Mutations in an Antibody Fv Modelled Against a Glutaredoxin Family Protein

An asparagine on a strand of the target, a glutaredoxin family protein from Gammaproteobacteria, engaged the starting antibody Fv through both its side chain and its backbone. All structures and binding outcomes described here were computed, not measured.

Target: MKSTTPILTFYHRENCHLCEDMWRHLRELQTGRDFDFELVRVDVDSDNVLQQRFGTLVPVLLGDDRVICNYYLDPEALERYLTGVV

Starting design: VH: QVQLQQSGPEVVKPGASVKMSCKASGYIFLAGELHWVRQKPGQGLDWIGYIYPAVGTADYDEKFKGKATLTSDTSTSTAYMELSSLRSEDTAVYYCARGPLGSSGGSGLLYWGQGTLVTVSS VL: DIVMTQSPDSLAVSLGERVTMNCKSSQSIFFRLFKIYGLAWYQQKPGQSPKLLIYWASTRESGVPDRFSGSGSGTDFTLTISSVQAEDVAVYYCQQSAYGTTFGGGTKLEIK

Modelled complex:
């Protein structure tokens, strides 16, 4: 059995101060941490379905189909996700 | 100023269900989790579960699965808890609580409602 | 399941005394991303909702008097009141957030 590197999807939009803050913190965690994860950034305004789903919630951080946090980074929630604690 | 205003006391018979509310104000309702905690008379704090209103997902302590159901209405910034099949040992004060906005640790429940007393008597 | 054990169950002290109370988790509650412990302390006075005192084991919440401090690491944590005041009569709870949410059983503080 092999674990794969988790992929976190970051939903955001242009001109979003909270989005810029969360992205910066995520990148800092990615470079300086013991945990491996990949980040994919998606602009919610690129797709009407995404805009309807997440448009008022951005920034939103997902792992697979599970929302980890929105608006503000929650390091406890992120670590619980990365370690598989349910 | 953040406030969590809970619904008033309930007196019900064994076997009934009750649905209580927790209305948030002064807080971005869609930011983070809202927790529910039970305190039986003269006893300690017992975590029930949380709801994440932004997506409507909930998680429960194992002993409350099937007993408690957590929902929310984002248009009114209100969370709800329904307790089913009530027994006398479910008599307690039920609190809603949340952490601070923008916390980088998600640590601690900073804001608490005043509690809803549920009395189950025959 | 994680168990949070507080001791003692109750204690009585004189005004101005230093008080310590303990909280032990059955497993580590350390978060590696921010290097913090998922451990909080609450004060609950009779007839009131709990009040957050300490989070991340040692960080005092805004507005909490300096006489309250938290410490500890690994699985062993301590709440200290450096000089007990009359208004500190309460039950004190610890709470872990690493594996869901679990409260300790509480420590009741009285003034003798």
């Amino acid at each position: 059995m092999k674990s794969t590197t988790p992929i976190l999807t970051f939903y955001h939009r242009e001109n979003c101060h909270l989005c810029e803050d969360m992205w910066r913190h995520l990148r800092e965690l990615q470079t300086g941490r013991d945990f491996d994860f990949e980040l994919v950034r998606v602009d919610v305004d690129s797709d009407n379905v995404l805009q309807q789903r997440f448009g008022t919630l951005v920034p939103v951080l997902l792992g697979d189909d599970r929302v980890i946090c929105n608006y503000y980074l929650d390091p406890e929630a992120l670590e619980r996700y990365l370690t598989g604690v349910v | 100023q953040v406030q969590l205003q809970q619904s008033g006391p309930e007196v019900v018979k064994p076997g009934a269900s009750v649905k209580m509310s927790c209305k948030a104000s002064g807080y971005i309702f869609l930011a983070g989790e809202l927790h529910w905690v039970r305190q039986k008379p003269g006893q300690g704090l017992d975590w029930i579960g949380y709801i994440y209103p932004a997506v409507g997902t909930a998680d429960y302590d194992e002993k409350f699965k099937g007993k408690a159901t957590l929902t929310s209405d984002t248009s009114t910034s209100t969370a709800y808890m329904e307790l089913s099949s009530l027994r006398s040992e479910d008599t307690a004060v039920y609190y809603c609580a949340r952490g601070p906005l923008g916390s980088s640790g998600g640590s601690g429940l900073l804001y608490w409602g005043q509690g809803t007393l549920v009395t189950v008597s025959s | 399941d994680i168990v949070m054990t507080q001791s003692p169950d109750s204690l009585a002290v004189s005004l101005g005394e230093r008080v310590t109370m303990n909280c032990k988790s059955s497993q580590s509650i350390f978060f590696r991303l921010f290097k913090i412990y998922g451990l909080a302390w609450y004060q609950q006075k009779p007839g009131q909702s709990p009040k957050l005192l300490i989070y991340w084991a040692s960080t005092r919440e805004s507005g909490v008097p300096d006489r309250f401090s938290g410490s500890g690491s690994g699985t062993d944590f301590t709440l200290t009141i450096s000089s007990v005041q009359a208004e500190d009569v309460a039950v004190y709870y610890c709470q872990q957030s690493a594996y869901g949410t679990t409260f300790g059983g509480g420590t009741k503080l009285e003034i003798k």

Numbering is sequential along each chain, and antibody residues are marked heavy or light. The heavy chain covered that asparagine, target N70, together with target L57, V67, Y71 and Y72. The light chain met the helix bearing target E76, E79 and R80, and the hydrophobic residues beside it. Each design was compared with the best so far, the working design.

(1) Heavy S103P improved predicted binding and was carried forward. In CDR-H3, the serine had only grazed target L73, whereas the proline rested against target Y72. Light W56 also gained a hydrogen bond to target E76. Proline stacks well on aromatic rings and restricts the backbone, and either property may have helped.

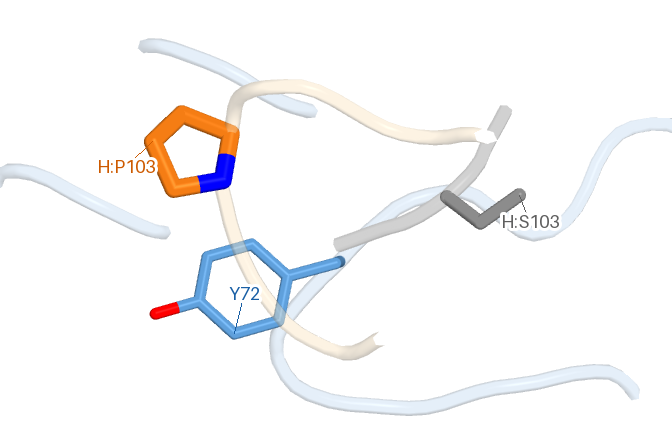
Heavy S103P near target Y72, with the old binder laid onto the new pose, the old side chain gray, the new one orange and the target blue. Throughout, dashed lines are the polar contacts of just the one model drawn; a bond that most other predictions lack is treated as absent in the text.

(2) Heavy G102I reduced predicted binding and was dropped. The glycine had brushed target Y72, but isoleucine found no stable contact, and heavy S107 and light W56 lost their hydrogen bonds to target E76. A side chain branched close to the backbone may have suited this loop poorly.

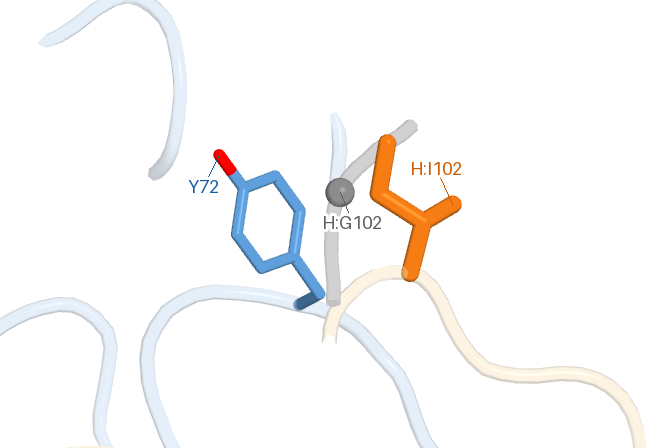
Heavy G102I with target Y72.

(3) For heavy A31L, the predicted effect was negative, and alanine stayed. In CDR-H1, leucine extended the existing contact with target Y71 to Y72, and heavy D59 gained a salt bridge with target R66. However, heavy I28 left target Y71 and light Y99 left target V85, suggesting that the added bulk displaced other contacts.

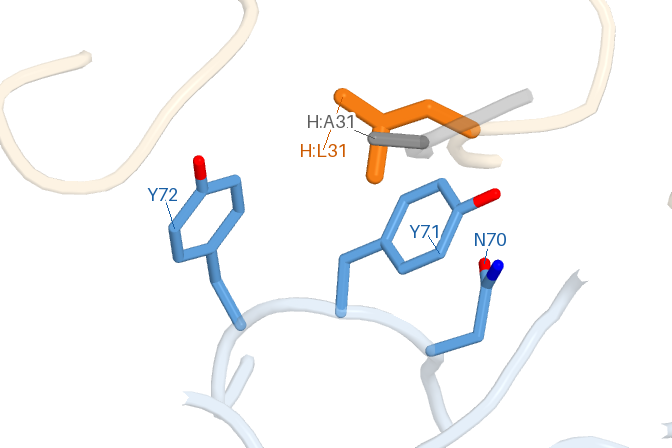
Heavy A31L with target N70, Y71 and Y72.

(4) Heavy Y52S/S107N with light S97N greatly reduced predicted binding, and none was kept. Heavy Y52, in CDR-H2, had lain against target V67 and N70 and hydrogen-bonded to the latter, while both serines had bonded to target E76. The variant could not be placed reliably on the target, and no single mutation could be blamed.

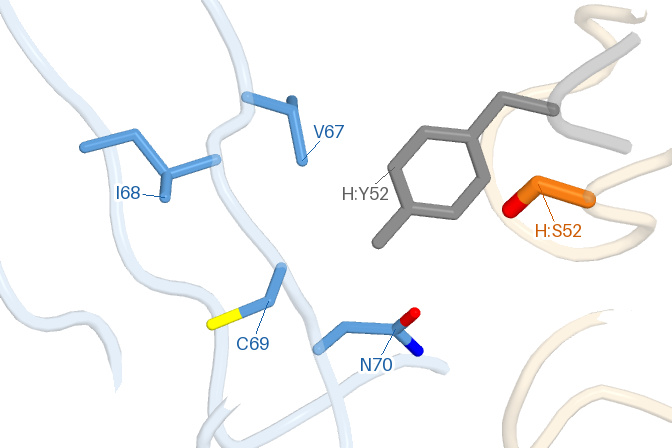
Heavy Y52S with target V67, I68, C69 and N70.

(5) Light L33P was expected to hurt severely and was discarded. This CDR-L1 leucine had nestled among target L29, F35, L78 and E79, with a backbone hydrogen bond to E79. The variant's binding arrangement was uncertain. Proline has less reach and lacks an amide hydrogen, so it probably compromised both roles.

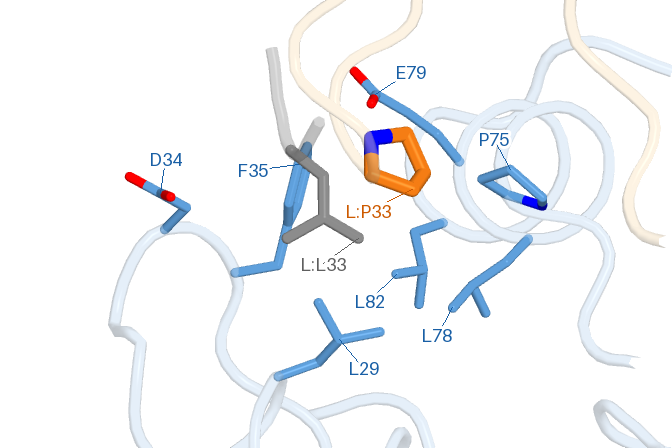
Light L33P, laid onto the earlier design's pose, with target L29, D34, F35, P75, L78, E79 and L82.

(6) Heavy V55I left predicted binding essentially unchanged, so valine remained. Both residues touched target V67 from CDR-H2, and the extra carbon apparently found nothing further to cover.

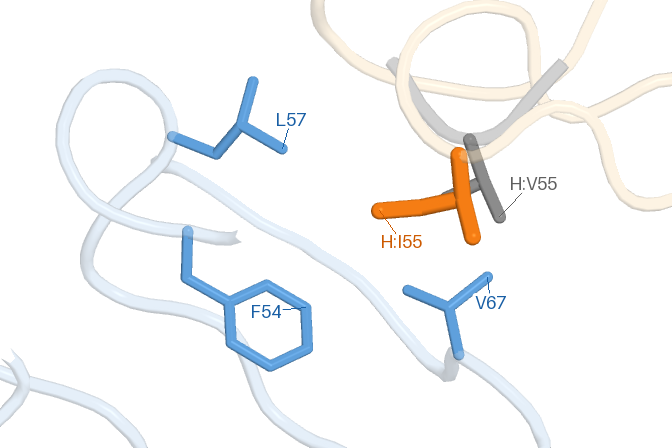
Heavy V55I with target F54, L57 and V67.

(7) With light A98E, predicted binding fell sharply, and the mutation was rejected. The CDR-L3 alanine had made only glancing contact with target R80 and V85. Glutamate came close to target E79, so repulsion probably outweighed any attraction to the arginine.

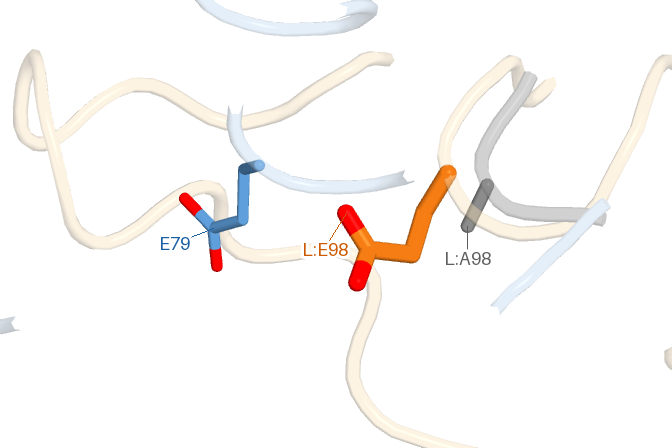
Light A98E with target E79.

(8) Light S97A had a strongly negative predicted effect and was not retained. In CDR-L3, serine had hydrogen-bonded to target E76 and, through its backbone, to target R80; alanine scarcely reached either. Heavy S107 also lost target E76, and heavy P103 lost target Y72. The hydroxyl thus appeared to support the interface well beyond its own bond.

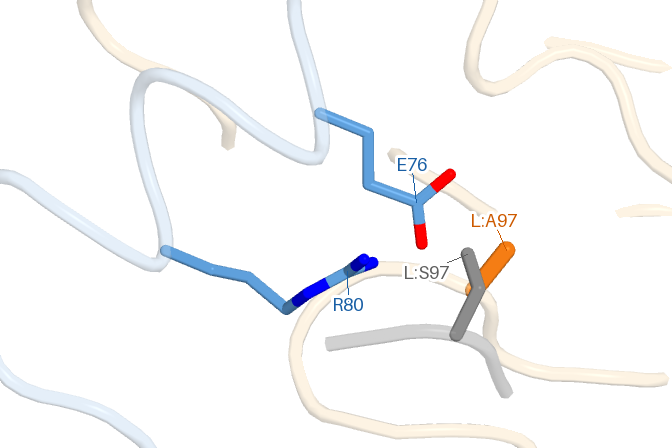
Light S97A with target E76 and R80.

(9) Heavy G102N was expected to help and joined the working design. Asparagine settled against target Y72, which glycine had hardly touched. Heavy P103 reached target D74, and backbone hydrogen bonds formed from heavy S104 to target L73 and from heavy G32 to target N70. Asparagine tolerates many of glycine's backbone conformations, which may explain why it fitted where isoleucine had not.

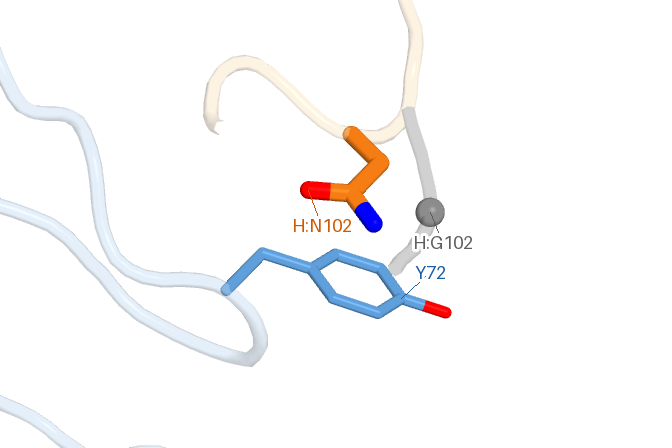
Heavy G102N with target Y72.

(10) Light F31H lowered predicted binding considerably, and phenylalanine was kept. Its ring, in CDR-L1, had spanned target E76, E79 and R80. Histidine retained only the glutamates, and light L33 no longer lay against target E79. The larger, nonpolar ring probably covered the carbon stems of these charged residues better.

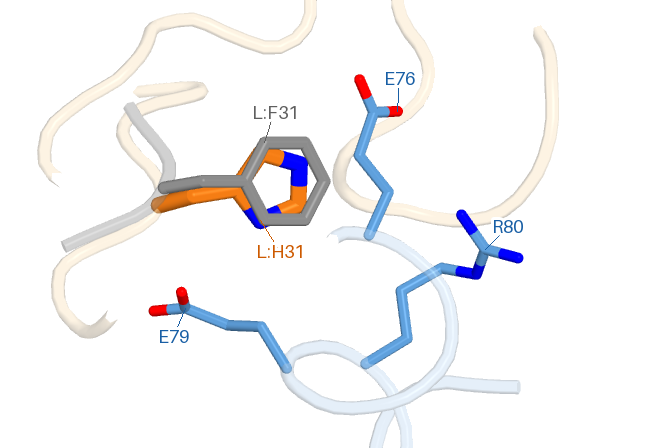
Light F31H with target E76, E79 and R80.

(11) For heavy T57S, the predicted effect was neutral, and the working design stood. Neither side chain at this CDR-H2 position made lasting contact with the target.

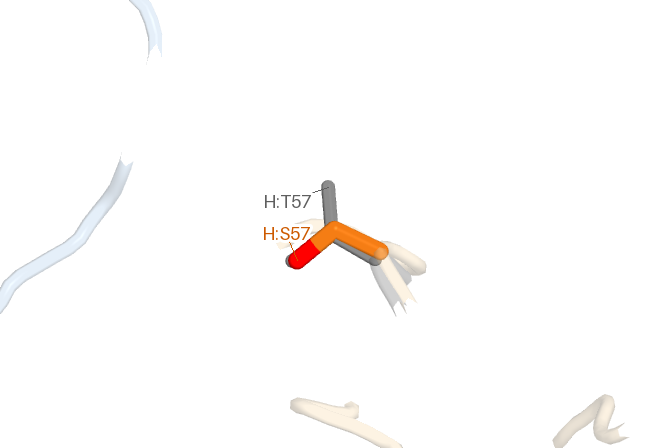
Heavy T57S, with no target residue close enough to be drawn.

(12) Light A57D/E61A/A98Y improved predicted binding, and all three were carried forward. Light positions 57 and 61, in CDR-L2, had no steady contact before or after. Unlike the alanine, light Y98 lay firmly against target V85 and made a backbone hydrogen bond to target R80. Light L33 traded target L78 for L82 and T83, light F34 gained target F35, and heavy G32 lost its bond to target N70. The uncharged ring offered a plausible explanation, but its contribution was not isolated.

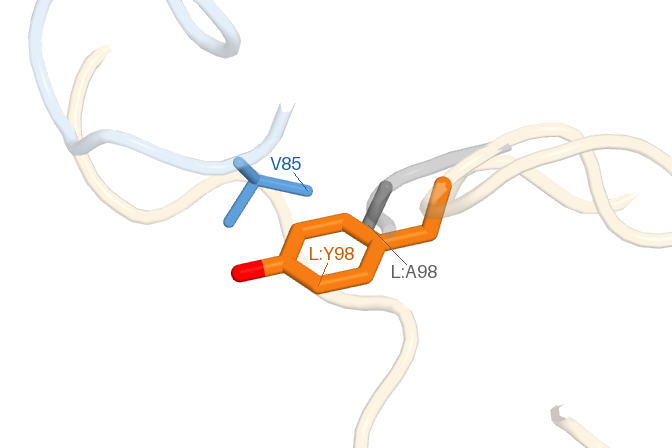
Light A98Y with target V85.

(13) Heavy G32D caused a large drop in predicted binding and was set aside. The CDR-H1 glycine had just skimmed target N70, whereas aspartate placed its negative charge near target D74. Light L33 also slipped off target L82 and T83. As with light A98E, repulsion was the likely cause.

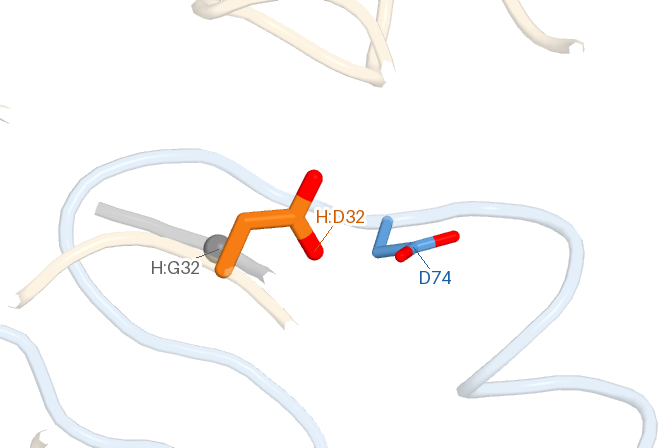
Heavy G32D with target D74.

(14) Heavy L101A with light L33I/F34H was expected to hurt and was not adopted. Heavy position 101 lost its faint contact with target Y72, while light I33 still met hydrophobic residues. Light F34 had touched target L29, F35, P75, L78 and E79, but histidine turned to hydrogen-bond with target E76. The antibody shifted, and heavy S104 and S107 lost their bonds to target L73 and E76. Withdrawal of the ring from the hydrophobic patch may have contributed, although the mutations were not separated.

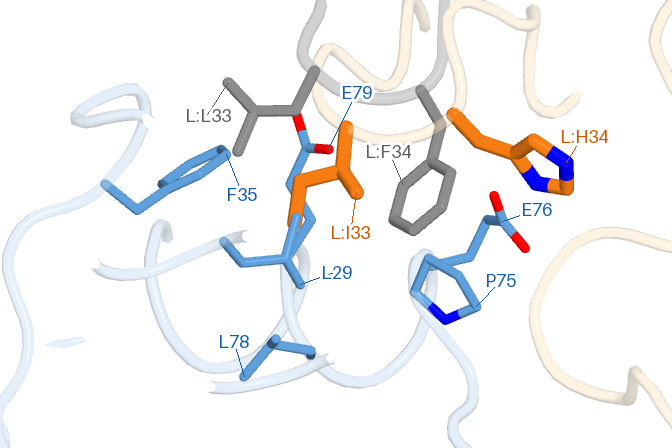
Light L33I/F34H with target L29, F35, P75, E76, L78 and E79, the old binder laid onto the new pose.

(15) Heavy T57S, made on the updated working design, produced no appreciable change in predicted binding and was left out. As before, neither threonine nor serine engaged the target.

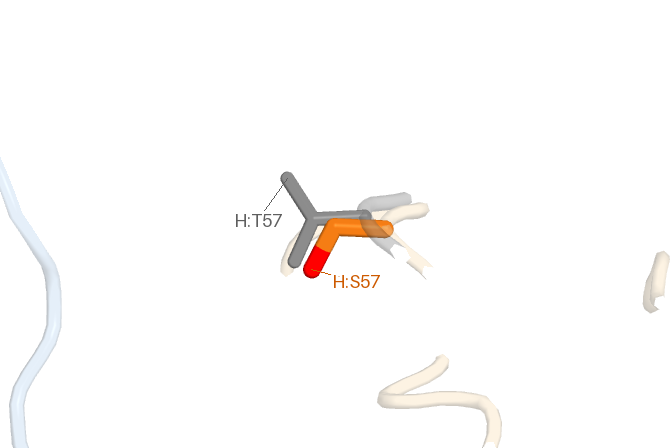
Heavy T57S, again with no target residue near enough to be drawn.

(16) With heavy P103Y, predicted binding was reduced, so proline stayed. Tyrosine gave up the contacts with target Y72 and D74 to touch and hydrogen-bond with target H25, and heavy S104 lost its backbone bond to target L73. Like the original serine, it may have held the loop less well against target Y72.

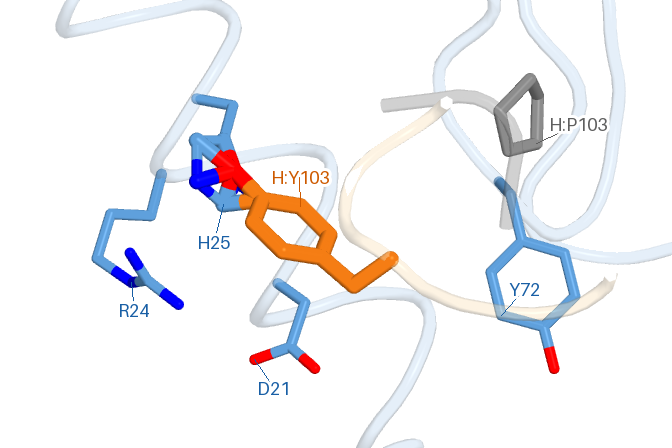
Heavy P103Y with target D21, R24, H25 and Y72, the old binder laid onto the new pose.

Design 12 was the best overall, carrying heavy G102N/S103P and light A57D/E61A/A98Y. Its predicted binding was far better than that of the starting design, and its interface was modelled with confidence.

Final design: VH: QVQLQQSGPEVVKPGASVKMSCKASGYIFLAGELHWVRQKPGQGLDWIGYIYPAVGTADYDEKFKGKATLTSDTSTSTAYMELSSLRSEDTAVYYCARGPLNPSGGSGLLYWGQGTLVTVSS VL: DIVMTQSPDSLAVSLGERVTMNCKSSQSIFFRLFKIYGLAWYQQKPGQSPKLLIYWDSTRASGVPDRFSGSGSGTDFTLTISSVQAEDVAVYYCQQSYYGTTFGGGTKLEIK

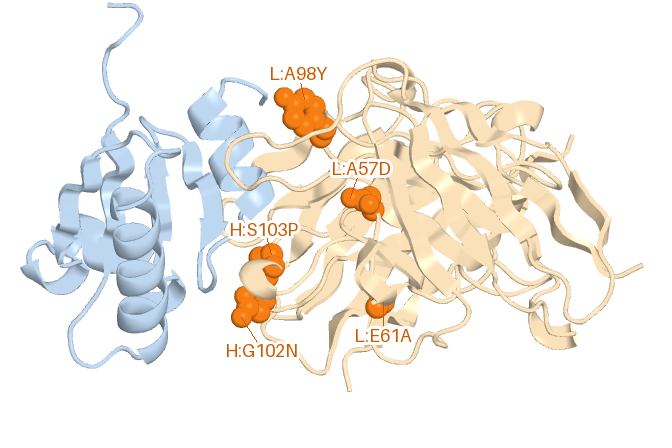
The final complex, with the target pale blue, the binder pale orange and side chains that differ from the start as orange spheres.

Along target N70 to D74, the predictions favored a close fit by compact residues: alanine at heavy 31, glycine at heavy 32, and asparagine and proline at heavy 102 and 103, with heavy S104 bonding to target L73. Heavy Y52 anchored target N70 in the models, although it was never changed alone. On the helix, the predictions favored a hydroxyl at light 97 for target E76 and phenylalanine at light 31 across target E76, E79 and R80. Light L33 and F34 supplied nonpolar cover around target F35 and backbone bonds to target E79, while light Y98 and Y99 covered target V85.

The predictions argued against acidic residues near target D74 or E79, proline at light 33, histidine at light 31, and bulky replacements at heavy 31, 102 or 103. Conservative mutations at heavy 55 and 57 were tolerated but brought no predicted gain.